# Side-chain swaps in a nanobody against holo-[acyl-carrier-protein] synthase

This site on holo-[acyl-carrier-protein] synthase, from the Terrabacteria group, posed a problem of mixed chemistry: a binder had to cover nonpolar side chains while accommodating the charged ones among them. All structures and outcomes were computed rather than measured, with each effect resting on a model's assessment of the predicted interface.

Target sequence: MIVGIGVDVVDVPRFEKLIQRTPALVERLFCPSEREVRTRSLAARFAAKEAVAKALGSPGGMVWHDCEVCTLDSGAPVLDVRGSVKEVADQLGVKSWHISLTHDGDVAIAYVIAEG

Starting nanobody: EVQLVESGGGVVQPGGSLRLSCAASGFTISSYNVYWYRQAAGIERELIASILGHGFIDYVDSVKGRFTISRDNSENTMYLQMNSLRAEDTGLYYCAALHLWSSLDEDDDYWGQGTLVTVSS

Folding the sequences together gives this model.
Amino acid sequence: MIVGIGVDVVDVPRFEKLIQRTPALVERLFCPSEREVRTRSLAARFAAKEAVAKALGSPGGMVWHDCEVCTLDSGAPVLDVRGSVKEVADQLGVKSWHISLTHDGDVAIAYVIAEG
Amino acid sequence: EVQLVESGGGVVQPGGSLRLSCAASGFTISSYNVYWYRQAAGIERELIASILGHGFIDYVDSVKGRFTISRDNSENTMYLQMNSLRAEDTGLYYCAALHLWSSLDEDDDYWGQGTLVTVSS
């Protein structure tokens, strides 16, 4: 059963300006495993975390590092949620996550399904 | 027209508290990622807190446990509650709003003018 759906779109140039203005933000928003990618891919991971929040109904109070975008050996993205994010997800009956990421031109997009 | 206006700065003794406000007009604050920055004399500006419109919060380590970012959607206003203030918290505090997805909208980042916080005995 679908508990929620989240979609988020990030303007890559605007995301790049944010990171250039505040470089420390990369460490504050992203887990170590998420940082070793190009900015375009980092923007997609930012969109993924936003999409997770939307899928959970924008609850507030969640910590960025408690939501991690991991990559399988196949290259496919998967979500690892824990702590503050997992608490909200469990309360809503979420048992599994589905994610798709893309970027093209100046846009990064993330699509997230929370399944119960 | 989009506007961000900070208020609530002032002079306070160490250990004291202040609440800063950032009032938005021309857009709905809950739809934007909103940020608080501070800048002390002779130091680069520092992002100290952020709240995404959808639920994620971030604080710099030096303010964790002392500062709380929040918003009131009915007043279209974001707040920064600052407790247990220290001399090193002195600086100009300003808010910013960024909508990262709108490539069809030519609006830039929105910044307030800043509100001064002075912590002195």

Numbering was sequential along each chain and followed no antibody scheme. Every swap was made in the nanobody, on the best design so far, called the current lead.

## p.Asn33Asp + p.Phe56Lys

Asn33 in CDR1 only grazed target Phe46 and Glu50, whereas Phe56 in CDR2 nestled among target Lys49, Ala53, Met62, Val63, Trp64, Cys67 and Val85. The variant was predicted to bind more weakly than the start and could not be placed reliably. A charged lysine probably suited this largely nonpolar pocket poorly, although Asp33 may have contributed.

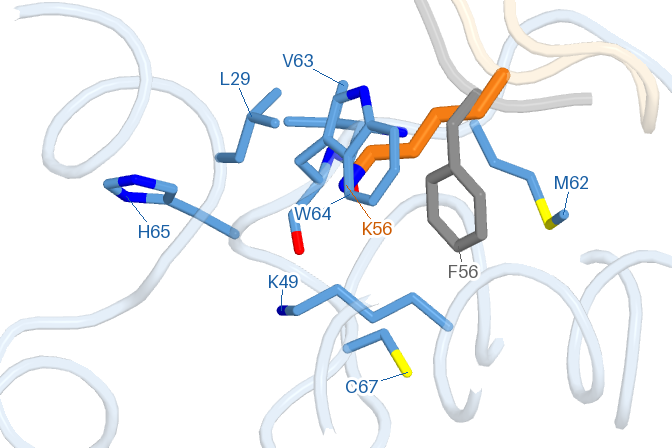
The p.Phe56Lys swap laid onto the earlier pose, with the old side chain gray, the new one orange, and target residues including Lys49, Met62 and Trp64 blue. In every panel, a dashed line is a polar contact in that particular model; only those that persist from model to model count as bonds in the text.

## p.Leu52Thr + p.Phe56Ser

In CDR2, Leu52 rested against target Trp64, which also lined the pocket around binder Phe56. Predicted binding was weaker, and the pose was uncertain. Two smaller, polar side chains presumably covered less nonpolar surface.

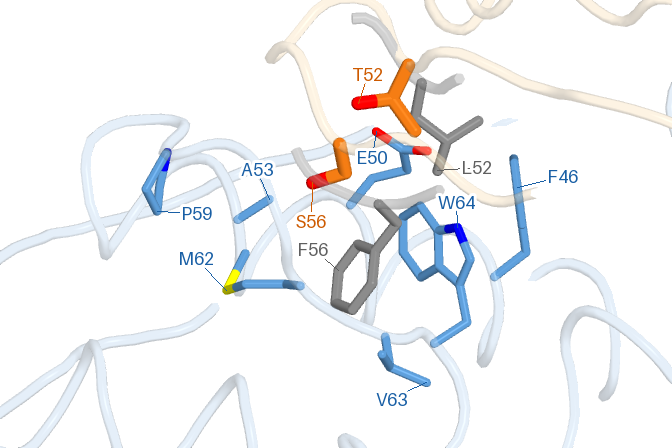
The p.Leu52Thr + p.Phe56Ser swaps with target Phe46, Glu50, Met62 and Trp64.

## p.His54Asp + p.Phe56Ser

The same serine swap was paired with replacement of CDR2 His54, which lay against target Lys54. This variant was also predicted to bind more weakly, with no dependable pose, so the start remained the current lead. Loss of the Phe56 ring was a plausible common cause, though it was not tested alone.

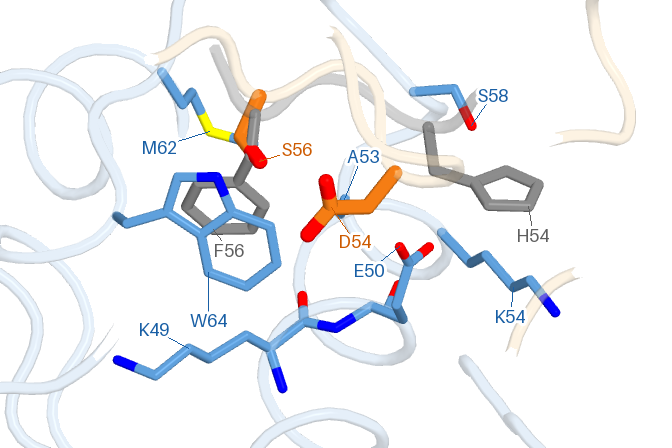
The p.His54Asp + p.Phe56Ser swaps laid onto the earlier pose, with target Glu50, Lys54 and Trp64.

## p.Leu98Phe + p.His99Ser

In CDR3, Leu98 contacted target Leu18, and His99 brushed target Arg14. The variant was predicted to bind more tightly and became the current lead. Phe98 reached target Arg21 as well as Leu18, binder Leu100 gained contact with that leucine, and Ser99 stayed peripheral. The broader ring probably covered the target helix better, but the two swaps were not separated.

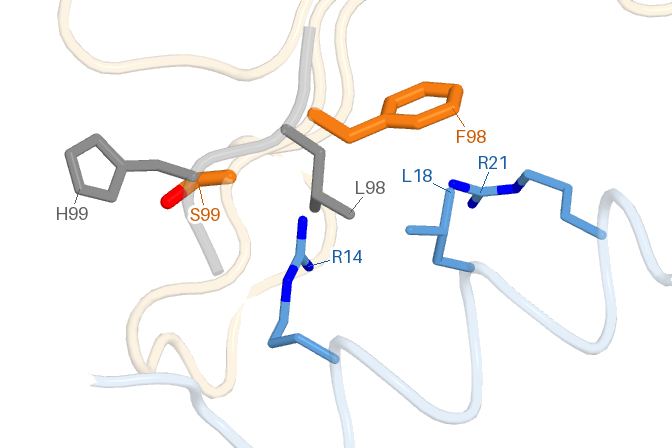
The p.Leu98Phe + p.His99Ser swaps with target Arg14, Leu18 and Arg21.

## p.Leu52Asp + p.Leu100Trp

Leu52 now touched target Leu29, Phe46 and Trp64. CDR3 Leu100 lay against target Arg14, Phe15, Leu18 and Phe46 and shared a backbone hydrogen bond with Asp11. Replacing both weakened predicted binding. Trp100 kept those contacts and added target Val10, while Asp52 retained packing only with Trp64 and sat near target Glu50. Repulsion between the carboxylates was a likely cost.

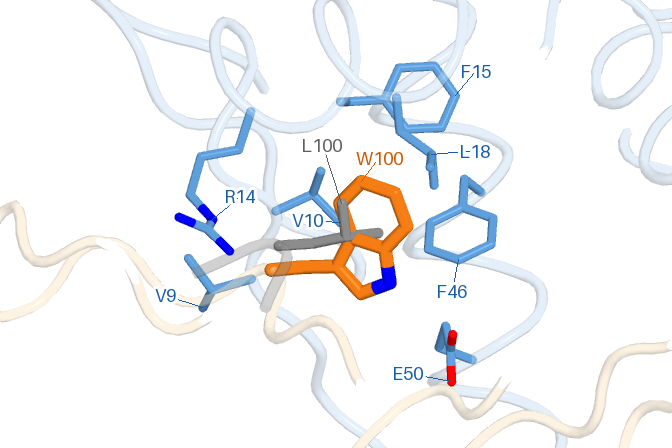
The p.Leu100Trp swap with target Val10, Arg14, Phe15, Leu18 and Phe46.

## p.Asp58Gln + p.Glu106Trp

CDR2 Asp58 formed a salt bridge with target Arg28, and CDR3 Glu106 scarcely reached target Arg14. The variant was predicted to bind far more weakly, and its placement was unreliable. Neutral glutamine could not reproduce the charge pair, which may have mattered, as may the bulk of tryptophan.

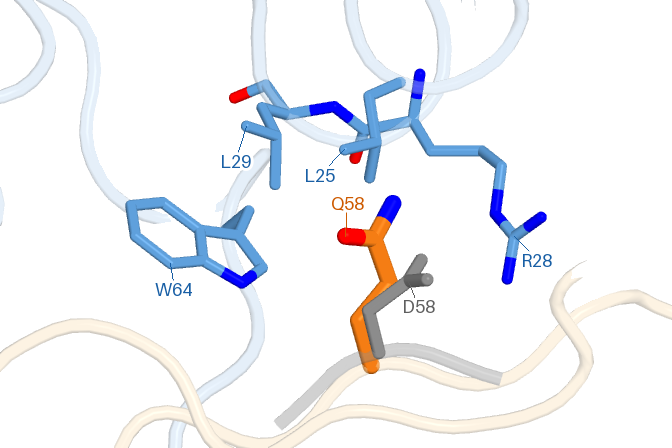
The p.Asp58Gln swap laid onto the earlier pose, with target Leu25, Arg28, Leu29 and Trp64.

## p.Leu52Thr + p.Asp109Met

Leu52 adjoined target Leu29, Phe46 and Trp64, while CDR3 Asp109 formed salt bridges with target Lys17 and Arg21. Modelled binding was weaker than for the current lead. Thr52 hydrogen-bonded to target Glu50 and still touched Trp64, but Met109 only skimmed target Leu18 and Arg21. Binder Phe98 also exchanged its Arg21 contact for Arg14. The lost salt bridges probably outweighed any benefit from the hydroxyl.

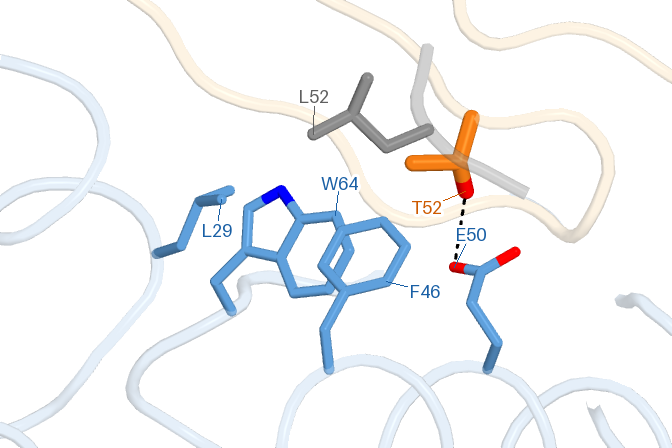
The p.Leu52Thr swap with target Leu29, Phe46, Glu50 and Trp64.

## p.Phe56Val + p.Ile57Trp

Phe56 occupied its pocket, and neighbouring Ile57 paired its backbone with that of target Met62. Far weaker binding was predicted, without a trustworthy pose. Valine may have been too small for the pocket despite being nonpolar, or tryptophan may have disturbed the backbone pairing.

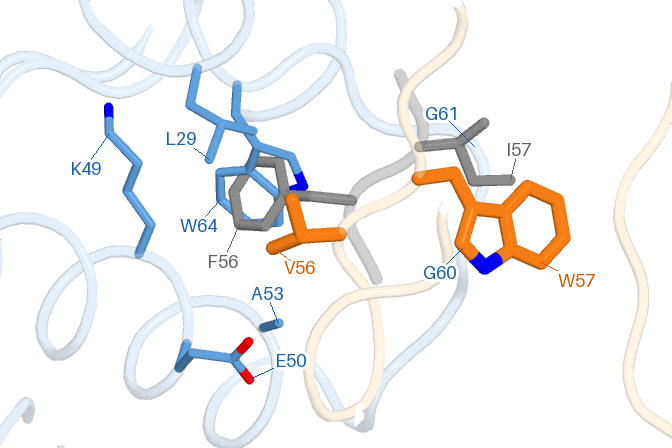
The p.Phe56Val + p.Ile57Trp swaps with target Lys49, Ala53, Gly61 and Trp64.

## p.Leu52Ser + p.Asp109Glu

These swaps again replaced the leucine beside target Leu29, Phe46 and Trp64 and the aspartate bridging target Lys17 and Arg21. The variant was predicted to bind far more tightly and became the current lead.

Ser52 hydrogen-bonded to target Glu50 and touched Trp64, while Glu109 preserved both salt bridges. Binder Tyr35, Tyr37 and His54 gained contacts with target Leu25, Thr22 and Ser58, respectively, although binder Leu47 lost its hold on Arg28. Comparison with p.Leu52Thr + p.Asp109Met suggested that a small hydroxyl side chain paid off when the acid at 109 was retained. Glutamate's longer reach may also have helped.

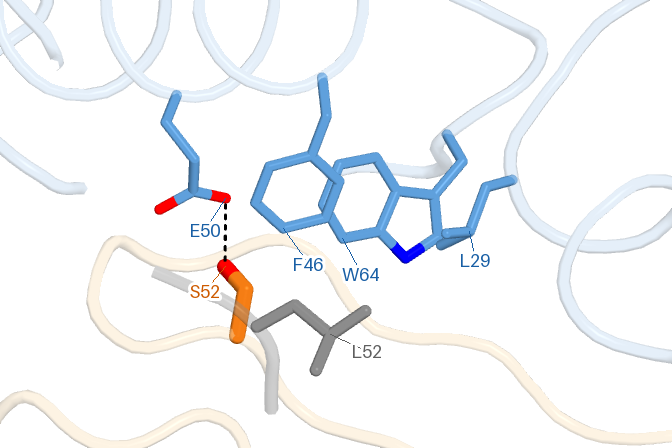
The p.Leu52Ser swap with target Leu29, Phe46, Glu50 and Trp64.

## p.Phe98Tyr + p.Trp101Tyr

In CDR3, Phe98 covered target Leu18 and Arg21, and Trp101 lay on target Val9, Asp11 and Val107. Predicted binding was about the same, and neither swap was kept. Tyr98 retained Leu18 and hydrogen-bonded to the target Arg14 backbone, while Tyr101 retained Val9 and hydrogen-bonded to target Asp8. New polar contacts apparently balanced those surrendered.

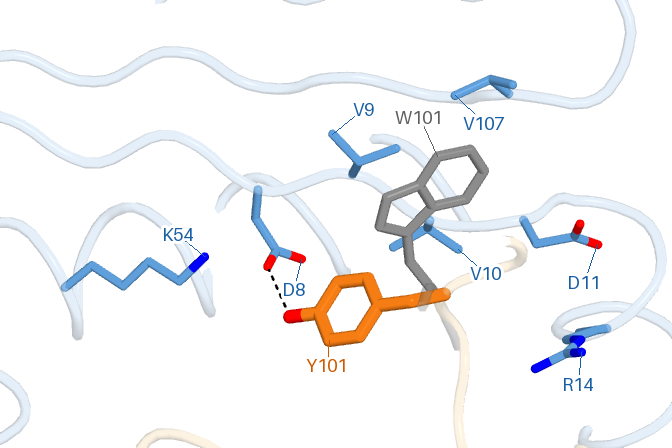
The p.Trp101Tyr swap with target Asp8, Val9, Asp11, Arg14 and Val107.

## p.Gly53Tyr + p.His54Phe

CDR2 Gly53 grazed target Glu50, while His54 touched target Glu50 and Lys54 and hydrogen-bonded to Ser58. The variant was predicted to bind about as tightly as the current lead, which stayed in place. Both new rings contacted Glu50, and Phe54 kept the Lys54 contact but lacked the Ser58 bond. Added packing may have offset that loss.

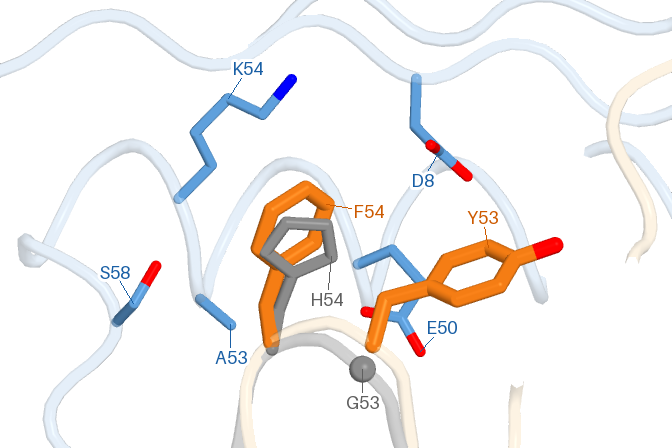
The p.Gly53Tyr + p.His54Phe swaps with target Glu50, Lys54 and Ser58.

## p.Tyr35Met + p.Gly53Arg

CDR1 Tyr35 lay against target Leu18 and Leu25, and Gly53 made only marginal contact with target Glu50. Tighter binding was predicted, and both swaps were carried forward. Met35 touched the same leucines, binder Arg53 and His54 made backbone hydrogen bonds to Glu50, and binder Leu47 regained target Arg28. Similar gains had appeared in the two preceding variants without benefit, so the contacts did not fully explain the result. Flexible methionine may simply have fitted better.

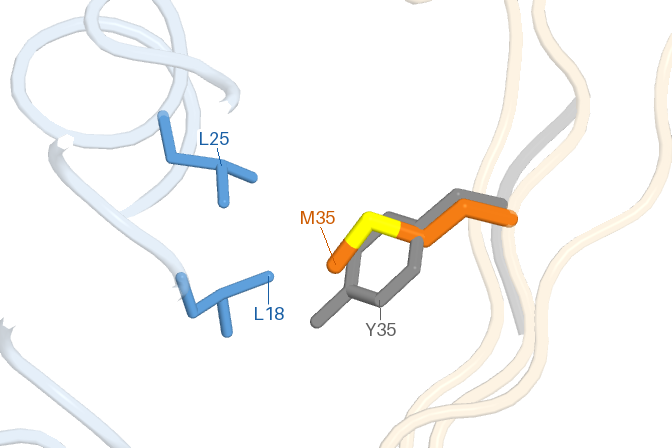
The p.Tyr35Met swap with target Leu18 and Leu25.

## p.His54Glu + p.Asp58Trp

His54 engaged target Glu50, Lys54 and Ser58, while Asp58 paired with target Arg28. This variant was predicted to bind far more weakly. Glu54 preserved the histidine's contacts, but Trp58 lay on Arg28 without a salt bridge, and binder Leu47 and Val60 stopped packing against that arginine. As with Gln58, the missing charge pair was a likely cause, although another acid near target Glu50 may also have hurt.

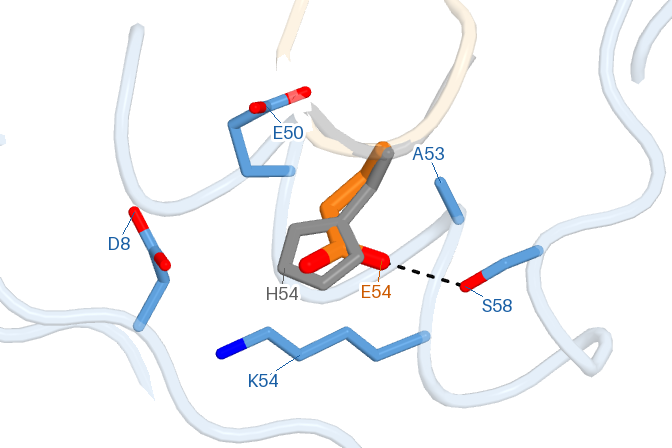
The p.His54Glu swap with target Glu50, Lys54 and Ser58.

## p.Ser99Thr + p.Glu109Arg

In the current lead, Ser99 hydrogen-bonded to target Arg14 through both backbone and side chain, and Glu109 bridged target Lys17 and Arg21. Computed binding became far weaker. Thr99 kept only the backbone bond, while Arg109 lost both bridges and brought positive charge close to Arg21. Turning attraction into repulsion probably dominated.

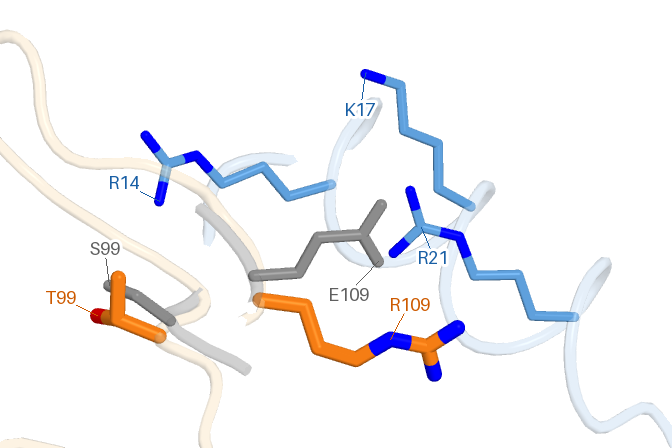
The p.Ser99Thr + p.Glu109Arg swaps with target Arg14, Lys17 and Arg21.

## p.Ser99Gly + p.Asp108Pro

Ser99 and Asp108, both in CDR3, contacted target Arg14, and Asp108 also formed a salt bridge with target Lys17. Predicted binding was essentially unchanged, and the swaps were not retained. Gly99 kept the backbone bond and Pro108 still touched Arg14. The hydroxyl and this acid seemed dispensable, perhaps because binder Glu109 still served Lys17.

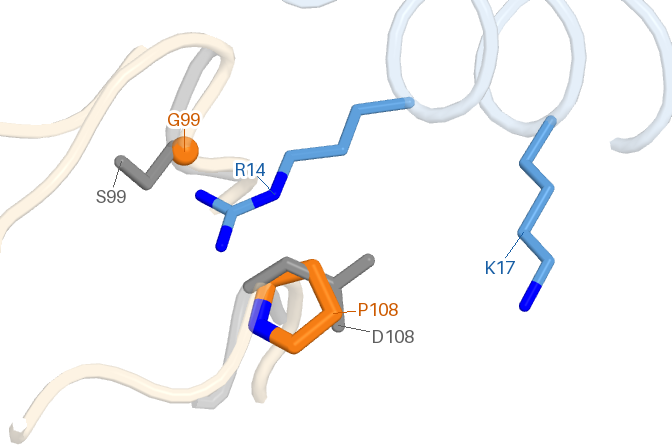
The p.Ser99Gly + p.Asp108Pro swaps with target Arg14 and Lys17.

## p.Ser52Lys + p.Asp108Asn

Ser52 bonded to target Glu50 beside Trp64, while Asp108 engaged target Arg14 and Lys17. The variant was predicted to bind far more weakly, and no reliable arrangement emerged. Since losing the charge at 108 had been tolerated, crowding by the long lysine at 52 was the likelier cause, despite the opposite charge of nearby Glu50.

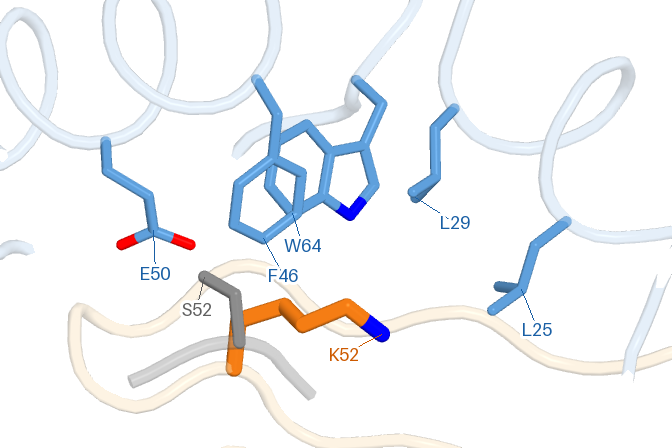
The p.Ser52Lys swap with target Leu29, Phe46, Glu50 and Trp64.

## p.Ser52Gly + p.Ile57Tyr

Ser52 contacted target Glu50 and Trp64, and Ile57 touched target Gly61 while pairing with the Met62 backbone. The swaps weakened predicted binding. Tyr57 spread over target Gly61, Met62 and Val63 and added a backbone bond to Trp64, but Gly52 hardly reached either of serine's partners. The extra contacts apparently failed to compensate for the missing hydroxyl or a more flexible loop.

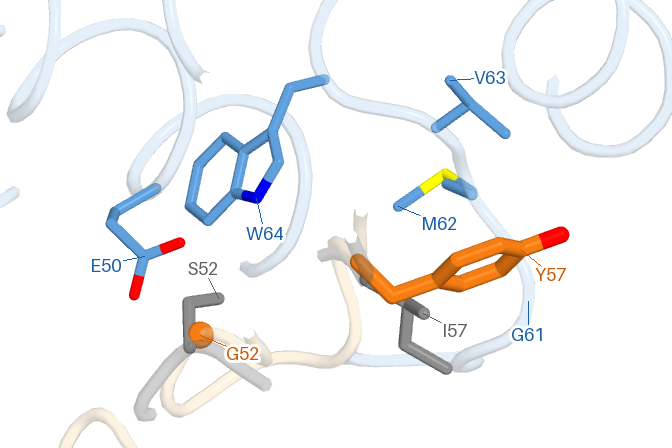
The p.Ser52Gly + p.Ile57Tyr swaps with target Glu50, Gly61, Met62, Val63 and Trp64.

## p.Asp108Leu + p.Glu109Gln

Both acids formed salt bridges with target Lys17, and Glu109 formed another with target Arg21. The variant was predicted to bind more weakly, leaving the current lead unchanged. Leu108 lay against target Arg14 and Lys17, and Gln109 against Arg21, but the bridges disappeared, as did the side-chain bond from binder Ser99 to Arg14. Neutral packing seemed a poor substitute for charge pairing.

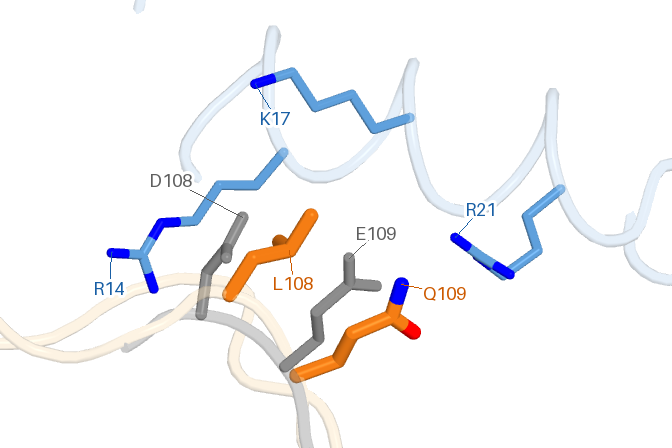
The p.Asp108Leu + p.Glu109Gln swaps with target Arg14, Lys17 and Arg21.

## p.Tyr35Met + p.Leu52Ser + p.Gly53Arg + p.Leu98Phe + p.His99Ser + p.Asp109Glu

The best design overall carried these swaps. It had a confidently modelled interface and was predicted to bind far more tightly than the start.

Final nanobody: EVQLVESGGGVVQPGGSLRLSCAASGFTISSYNVMWYRQAAGIERELIASISRHGFIDYVDSVKGRFTISRDNSENTMYLQMNSLRAEDTGLYYCAAFSLWSSLDEDDEYWGQGTLVTVSS

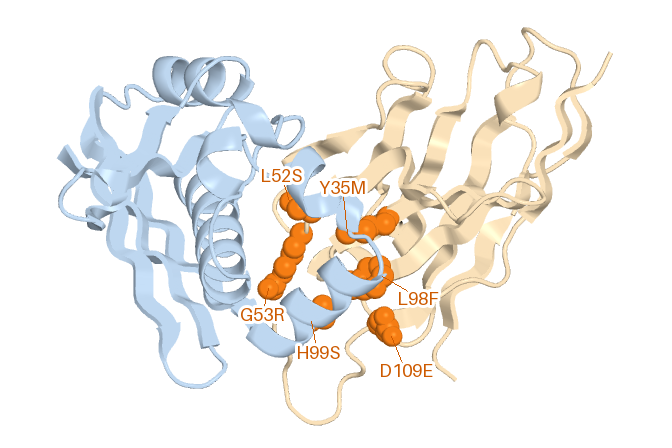
The whole final complex, with the target pale blue, the binder pale orange and side chains that differ from the start as orange spheres.

The predictions favored a nonpolar core supported by well-placed acids, although paired swaps left each individual role an inference. Binder Phe56 filled the pocket around target Met62 and Trp64, next to backbone pairing by binder Gly55 and Ile57. Binder Met35, Leu100 and an aromatic residue at 98 covered target Leu18, while an aromatic at 101 lay on target Val9. The preferred polar residues were aspartate at 58 facing target Arg28, glutamate at 109 facing target Lys17 and Arg21, and a small serine at 52 facing target Glu50.

Binder positions 53, 54, 99 and 108 appeared more permissive. The predictions disfavored variants that replaced Phe56 with a small or charged residue, removed the acid at 58 or 109, or put a charged side chain or glycine at 52.